# A Seat on an Acidic Face: An Antibody Fv Against a START-like Domain

## The starting design and how it sits

Our target was a START-like domain-containing protein from Flavobacteriales, and our binder was an antibody Fv, the paired variable domains VH and VL. Every structure here was computed, and so was every judgement of better or worse binding; nothing was measured.

Target sequence: MMDRVEFQVEVPIQASKGSIFTRLNNPSGLSEWFADDVNIKKDVFTFFWDGSEESARLVTQKREEFVKFRWMEHEEEGAKTFFEMRIKIDPLTGDTALLVTDFAEEDEVEEATLLWEKQLKDLKRVLGG

Starting design, VH then VL: VH: EVQLVESGGGLVKPGGSLRLSCAASGFTFRSLSMNWVRQAPGKGLEWVGRIRTKVLGYPTDYAAPVKGRFTISRDDSKNTLYLQMNSLKSEDTAVYYCTTFRRKSPASLLKAYWGQGTLVTVSS VL: QSVLTQPPSVSGAPGQRVTISCTGSSSNIGASRSMYWYQQLPGTAPKLIIYGDDNRPSGVPDRFSASKSGPSASLAITGLQAEDEADYYCQSIINIGTYVQVFGTGTKVTVL

Modelled complex:
Amino acid sequence: MMDRVEFQVEVPIQASKGSIFTRLNNPSGLSEWFADDVNIKKDVFTFFWDGSEESARLVTQKREEFVKFRWMEHEEEGAKTFFEMRIKIDPLTGDTALLVTDFAEEDEVEEATLLWEKQLKDLKRVLGG
Amino acid sequence: EVQLVESGGGLVKPGGSLRLSCAASGFTFRSLSMNWVRQAPGKGLEWVGRIRTKVLGYPTDYAAPVKGRFTISRDDSKNTLYLQMNSLKSEDTAVYYCTTFRRKSPASLLKAYWGQGTLVTVSS
Amino acid sequence: QSVLTQPPSVSGAPGQRVTISCTGSSSNIGASRSMYWYQQLPGTAPKLIIYGDDNRPSGVPDRFSASKSGPSASLAITGLQAEDEADYYCQSIINIGTYVQVFGTGTKVTVL
């Protein structure tokens, strides 16, 4: 079992909290940018990417603030890892950003960061388009 | 450590049948789609088919040359993938690999895992 | 059945750059379809070196890179080394009513 470390990715998004949140908390919204398709059964989301499938439990959420997921594989390993997408407002400028908190093996953090930035670029496009 | 170990290959006559197994360890087998890929001696890689997860009801997809002759199944309690090959032809001669894609982070980080392969020879 | 065409072989001297093309159609290689690249050393199973068009898994040297444009994708190896001598395959996934994974015809890289 390799240890996973926490890391964060933050990107500015020029959109309302409501618009951002509806792309984070449900299959339809997530399938616009995060995965090719998304199914849900109770609190378990199944995400589909070219030939891969991963299920995550929606652990907790707060309207227009955040969603937190735990991969089922990690949950079955007893890991306390998660991924969280949190909407932030800069207190000085009022600018909106999305803060992603995730976990990866130390030697994979750089790759994971770049992939999140790529995925979040798609979210920005969806929200601006 | 992730391992995929194929077995069951051998010599079989045209028209015969053979069942391959792939034993998996080091990951949560039941949560991943599993694939078979083959490679004829001296030739390129060819996808054979896949089986998806229990959550979806174990759907399968097959390449055209094997559809109707090959059946993919899995036993999640044994962490084992199977390939039942019927009505075998000489063009089915190949090394057969089991393979899967595994995500290691919540975003989109992807790993591919391959077994060592098992040789199937279809010859008179 | 769909085909992804690669040159049968390419070669280069140590330190040089080689490129491997992978040509298909818009339905095989389009903006919305992810491309994968594999390296296969003699006698071994393939190893993933590029996924999602241009992403390198951890442990893959940065001298490997990939790009995609229209019906074509390309793998580049810079600073060519002896251990890069292998077979290379592109791959895409097609789901237009029937799900199929398609591998390229394969390219042998020779280091001179």

Residues are numbered sequentially along each chain, so these are not standard antibody numbers.

The target face was rich in acid. Glutamates E53 and E54 lay on a strand, E73, E76 and E77 on one helix, and E108 and E111 around the start of another. Between them were greasy or aromatic residues: F48, W49, W71, L115 and W116.

The starting VH met the acids with arginines and lysines. In CDR-H1, R30 paired with target E76; in CDR-H2, R52 paired with E53. The long CDR-H3 supplied R102, K104 and K111 as charged partners, while P106, A107 and L109 settled against the greasy patches. VL covered the other side: Y51 and S58 reached target E111, and D54 paired with K118, one of the few basic residues in reach.

## The middle of CDR-H3

The first mutant carried two VH substitutions, F to I at position 101 and S to T at position 108. The predicted affinity they conferred equalled that of the template, so the starting design stayed in place. F101 had only grazed target S52, and I101 found no lasting partner. S108 had brushed L115 and Q119; T108 brushed W71 and L115 instead. Elsewhere, R102 no longer sat near the like-charged R4 of the target, and VL S34 lost its packing on D50. Neither substituted side chain had much contact to lose, which probably explains the small effect.

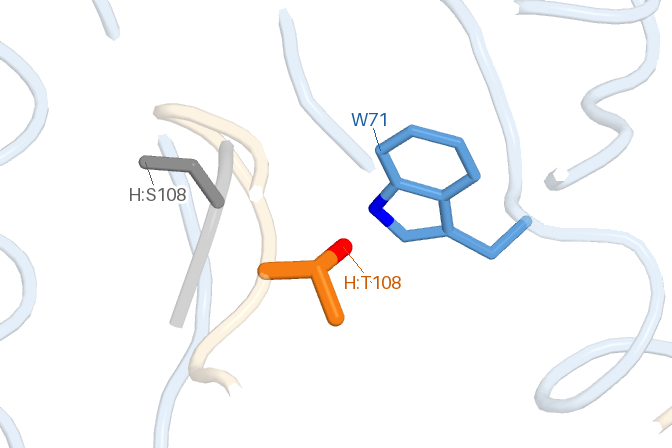
S to T at VH position 108, with the old side chain in gray, the new one in orange and target residue W71 in blue; the old binder is laid onto the new pose. Throughout, dashed lines are the polar contacts of just the one model drawn; a bond that most other predictions lack is treated as absent in the text.

Next came a single VH substitution, L to V at position 109. Binding-wise, this mutant was predicted to be unchanged, and the template stood. L109 had packed on target E108, E111 and L115, whereas V109 kept only E111. R102 also lost its salt bridge with E77, K104 lost its own with E108, and R103 stopped packing on E54. On contacts alone we would have expected a penalty, and the model does not show what made up for them.

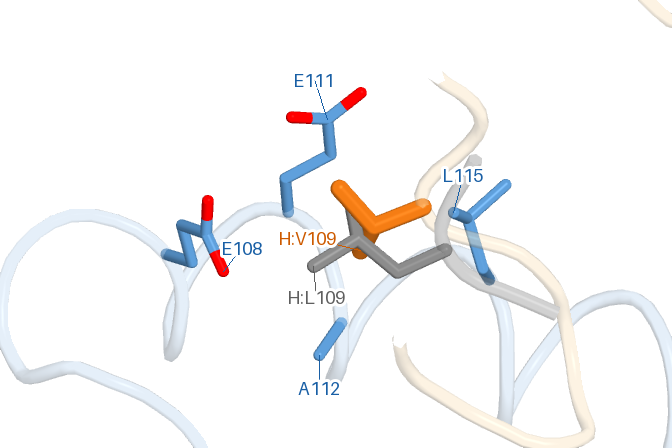
L to V at VH position 109, shown with target residues E108, E111, A112 and L115.

The same VH position then received L to F at 109. This mutant probably bound less strongly than the template, according to the prediction, and was set aside. F109, like V109, packed only on target E111. This time the losses fell on VL: Y51 gave up its hydrogen bond to E111 and its packing on L115, and D54 lost its salt bridge with K118. VL I93 gained packing on G51. The bulk of the phenylalanine may have disturbed the neighboring VL contacts, something the smaller valine did not do.

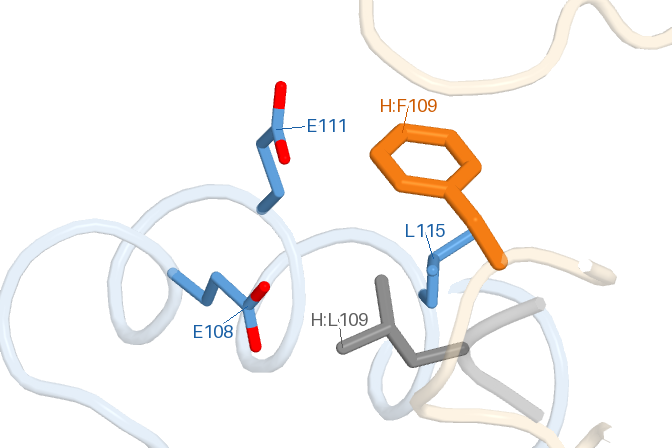
L to F at VH position 109, shown with target residues E108, E111 and L115.

The next mutant paired R to I at VH position 103 with D to Y at VL position 54. It was predicted to be likely on par with the template, which we kept. R103 had packed on target W49 and E54, with a hydrogen bond from its backbone to E54. I103 kept the packing but not the hydrogen bond. On VL, Y54 packed on K118 where D54 had formed a salt bridge. L109 also lost its packing on E108, and VL S34 its packing on D50. Both new side chains still touched their old neighbors, which may be why the pair cost so little; the two effects cannot be separated.

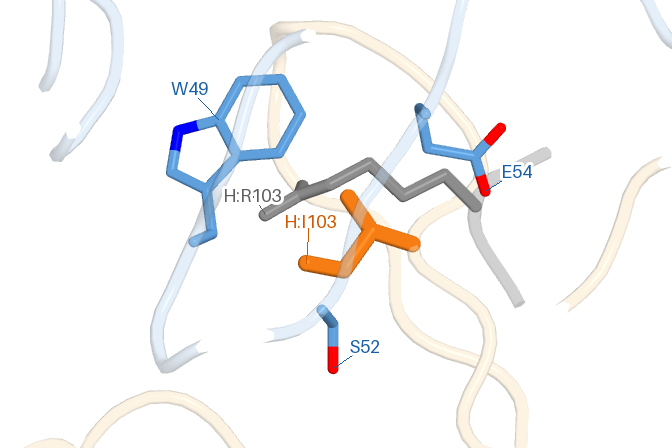
R to I at VH position 103, shown with target residues W49, S52 and E54.

## The VL side, at the E111 helix

Here the substitution was Y to N at VL position 51, a framework residue. Under it, the predicted affinity of the binder moved downward, and the template was unchanged. Y51 had hydrogen-bonded to target E111 and packed on both E111 and L115. The model could not place N51 reliably against the target at all. Asparagine is polar but much smaller and not aromatic, so it likely could not replace the tyrosine's broad contact.

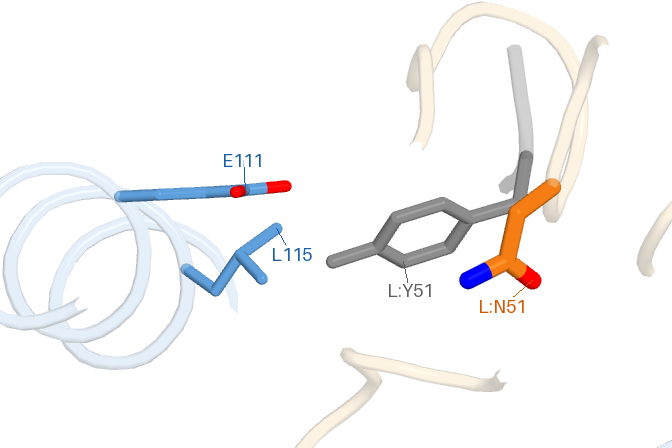
Y to N at VL position 51, shown with target residues E111 and L115.

## CDR-H1 over the glutamates

We moved to CDR-H1 with L to R at VH position 32. In terms of binding the target, this substitution presumably made the binder superior to the template, by the same predictions, and the mutant became the new template. L32 had merely skimmed target E53 and E54. R32 formed salt bridges with E54 and E73, at the price of VL S34's packing on D50. A positive charge among glutamates is the likely reason.

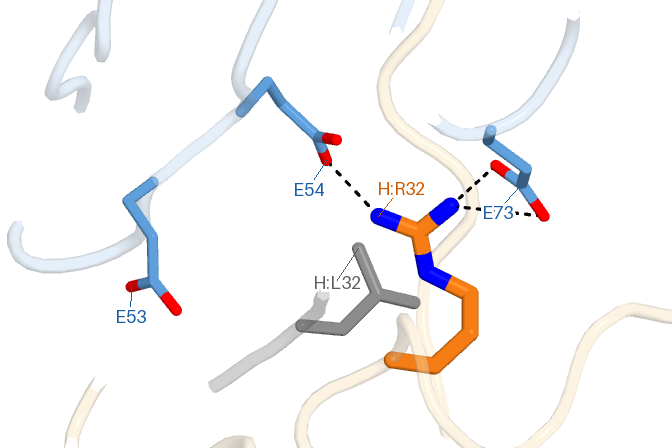
L to R at VH position 32, shown with target residues E53, E54 and E73.

The following mutant made four VH substitutions at once: S to Y at position 31, S to L at 33, L to V at 56 and K to S at 104. The predicted affinity they conferred exceeded that of the template, and all four were carried forward. The clearest change was at position 31, where S31 had brushed target E73 and E76 and Y31 now packed on both, and on M72. L33 still made only light contact, with G51 and E53. V56 packed on F48, where L56 had packed on E53. S104, like K104 before it, just grazed W71 and H74. Around them, F101 gained packing on G51 and R103 a hydrogen bond to S52, while R50 lost its hydrogen bond to the backbone of G51 and VL S58 one to E111. The new tyrosine packing may have helped, but the gain belongs to the set of four.

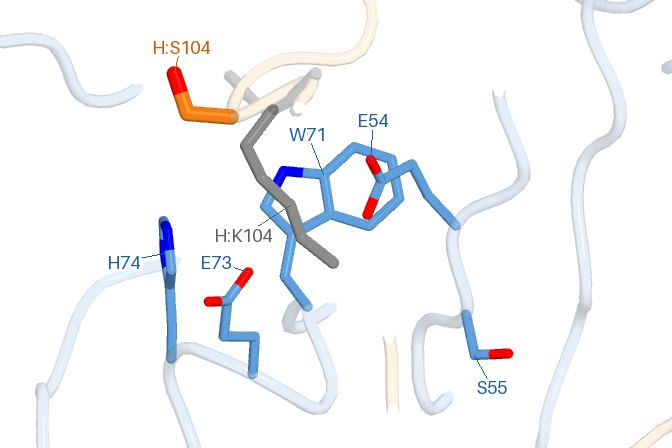
K to S at VH position 104, shown with target residues E54, S55, W71, E73 and H74.

## CDR-H3 again, with CDR-H2 and VL alongside

Position 103 of VH came up a second time, now as R to Y. Binding-wise, the mutant was predicted to be unchanged, and the template held. R103 had packed on target W49 and E54, with hydrogen bonds to S52 and, from its backbone, to E54. Y103 packed on W49, S52 and E54 and kept the backbone hydrogen bond. Tyrosine probably offered enough aromatic surface to offset the lost charge.

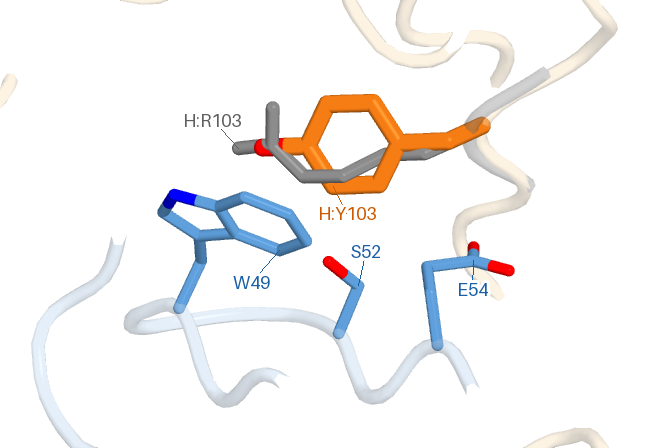
R to Y at VH position 103, shown with target residues W49, S52 and E54.

Another pair followed: T to P at VH position 53 and S to G at VL position 58. This mutant probably bound less strongly, again as a prediction, and the template stayed. T53 had hydrogen-bonded to target E53, while P53 only packed on it. VL S58 had made a backbone hydrogen bond to E111, and G58 hardly met that residue. P106 gained packing on W49, and L109 lost its packing on A112. Losing a hydrogen bond at each site is a plausible cause, though we cannot say which mattered more.

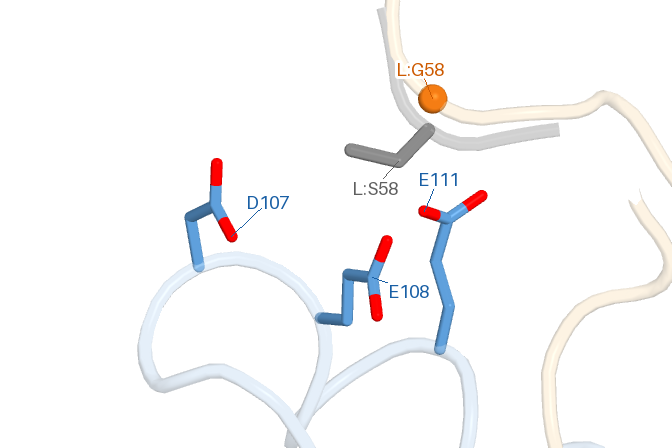
S to G at VL position 58, shown with target residues D107, E108 and E111.

Then came L to F at VH position 110. The mutant was predicted to be likely on par with the template, and was not adopted. L110 had lightly touched target S52; F110 had no lasting contact. S104 gained a hydrogen bond to E108 and VL S58 one to E111, while R103 lost its backbone hydrogen bond to E54 and L109 its packing on A112. These gains and losses may simply have balanced.

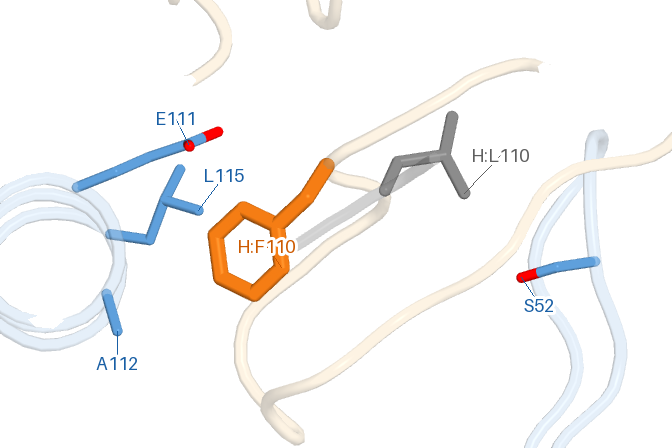
L to F at VH position 110, shown with target residues S52, E111, A112 and L115.

## From CDR-H1 to the W116 patch and back

At VH position 31 we now had Y to N. Under this substitution, the binder's predicted affinity moved downward, and Y31 stayed in the template. Y31 had packed on target M72, E73 and E76, while N31 only brushed E53 and E76. The smaller side chain, without an aromatic ring, probably covered too little of the helix.

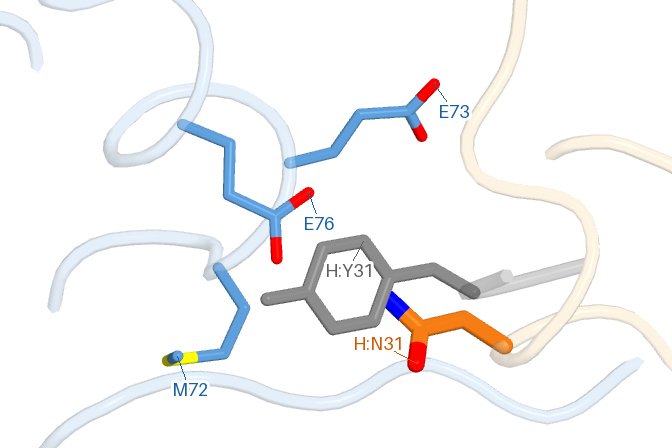
Y to N at VH position 31, shown with target residues M72, E73 and E76.

In CDR-H3, the substitution was A to E at VH position 107. In terms of binding the target, it presumably made the binder inferior to the template, on the computed evidence, and was dropped. A107 had packed on target A112, L115 and W116; E107 packed on Q119 instead, and L109 lost its hold on L115. A larger, negatively charged side chain was likely a poor match for that greasy patch.

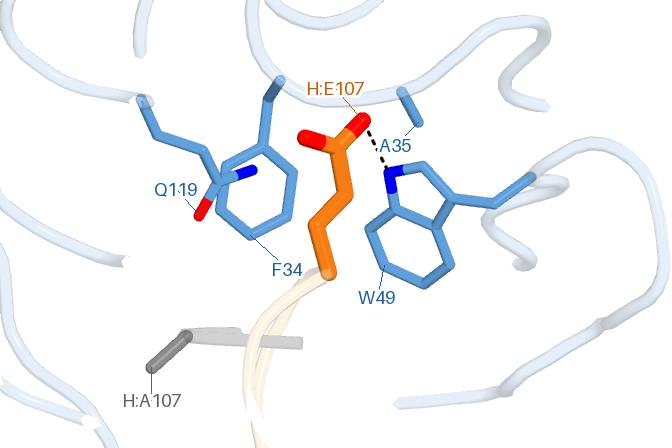
A to E at VH position 107, shown with target residues F34, A35, W49 and Q119; the old binder is laid onto the new pose.

Back in CDR-H1, we had R to S at VH position 30. The predicted affinity it conferred equalled that of the template, which kept its arginine. R30 had formed a salt bridge with target E76, and S30 had no lasting contact. T28 gained packing on E76, while A107 lost its packing on L115. The new T28 contact may have covered part of the loss.

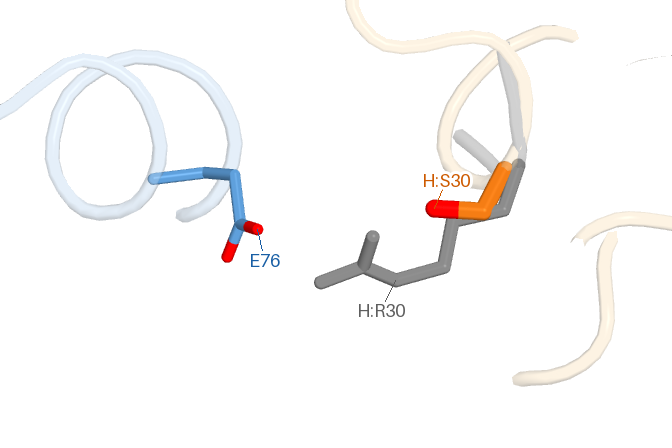
R to S at VH position 30, shown with target residue E76.

## Around S52, W71 and K118

The next mutant combined F to D at VH position 101 with D to N at VL position 53. Binding-wise, it was predicted to be greatly improved, and it became the new template. F101 had packed on target G51, whereas D101 formed a hydrogen bond to S52. VL position 53 had no lasting contact before or after. The whole binder also shifted on the target. R50 regained its hydrogen bond to the backbone of G51, V56 packed on E53 and T28 on E76. In exchange, T28 lost a backbone hydrogen bond to E73, and R32 lost both salt bridges. The polar link to S52 may have contributed, but the size of the gain is not explained by contacts alone, and the two substitutions were never tested apart.

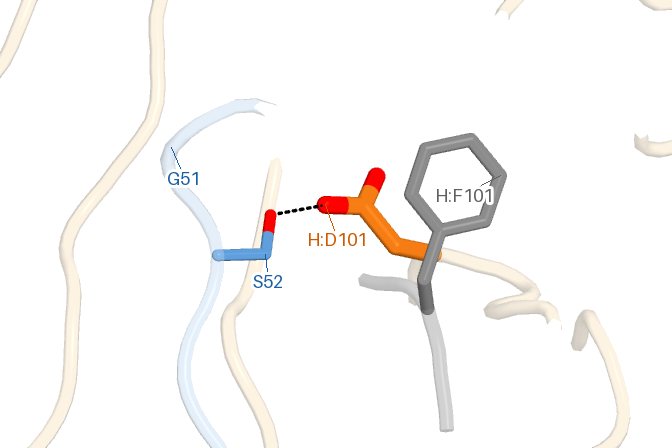
F to D at VH position 101, shown with target residues G51 and S52.

VH position 108 returned with S to A. This mutant probably bound as strongly as the template, by prediction, and the serine was retained. S108 and A108 both packed on target W71. The hydroxyl apparently added little here.

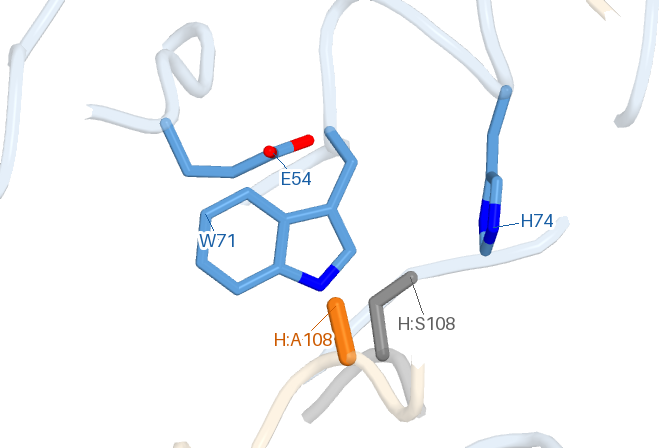
S to A at VH position 108, shown with target residues E54, W71 and H74.

On VL, the substitutions were N to R at position 55 and P to H at position 57. The mutant was predicted to be likely a poorer binder than the template, and was rejected. N55 had hydrogen-bonded to target K118, but R55 placed a like charge beside it. P57 and H57 both grazed E111. D54 lost its salt bridge with K118, and S58 lost hydrogen bonds to the backbone of D107 and, from its own backbone, to E111. R32 of VH did regain its salt bridge with E73. Repulsion between R55 and K118 is a likely factor, though the histidine came along with it.

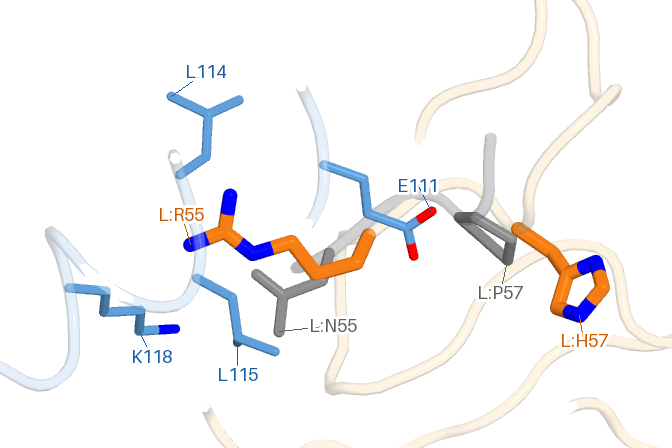
N to R at position 55 and P to H at position 57 of VL, shown with target residues E111, L114, L115 and K118.

That left the mutant with D101 in VH and N53 in VL as the best design overall, predicted to be far better than the start. It also carried Y31, R32, L33, V56 and S104 in VH.

Best design, VH then VL: VH: EVQLVESGGGLVKPGGSLRLSCAASGFTFRYRLMNWVRQAPGKGLEWVGRIRTKVVGYPTDYAAPVKGRFTISRDDSKNTLYLQMNSLKSEDTAVYYCTTDRRSSPASLLKAYWGQGTLVTVSS VL: QSVLTQPPSVSGAPGQRVTISCTGSSSNIGASRSMYWYQQLPGTAPKLIIYGNDNRPSGVPDRFSASKSGPSASLAITGLQAEDEADYYCQSIINIGTYVQVFGTGTKVTVL

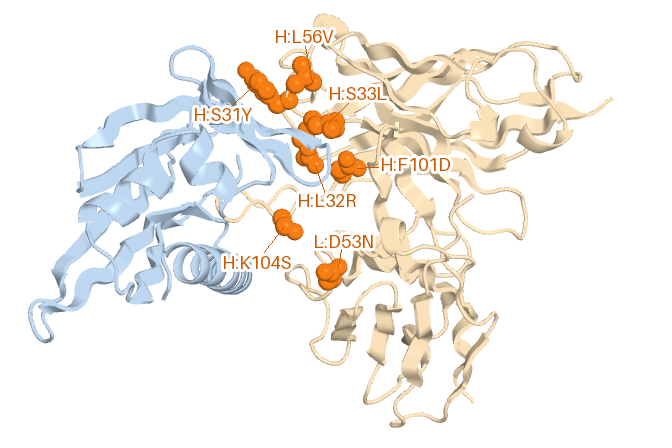
The whole final complex, with the target in pale blue, the binder in pale orange and the side chains that differ from the start as orange spheres.

## What this target wants from a binder

The predictions favored a VH that answers the target's glutamates with positive charge and aromatic surface. In CDR-H1, Y31 covered M72, E73 and E76, and asparagine there was predicted to be worse. Arginine at 32 helped when introduced, although its salt bridges were gone in the best design. R30 appeared replaceable by serine.

In CDR-H3, position 107 called for something small and uncharged against the target's greasy patch; glutamate is best avoided. Position 109 accepted leucine or valine but not phenylalanine. Position 103 looked tolerant, as did 108, where serine, threonine and alanine all seemed to serve. Aspartate at 101, facing S52, came with the largest predicted gain, but always together with N53 in VL.

On VL, the predictions favored keeping Y51 against E111 and avoiding added positive charge near K118. S58 is worth keeping for its hydrogen bonds around D107 and E111, and T53 of VH for its link to E53, though those two were only ever changed together.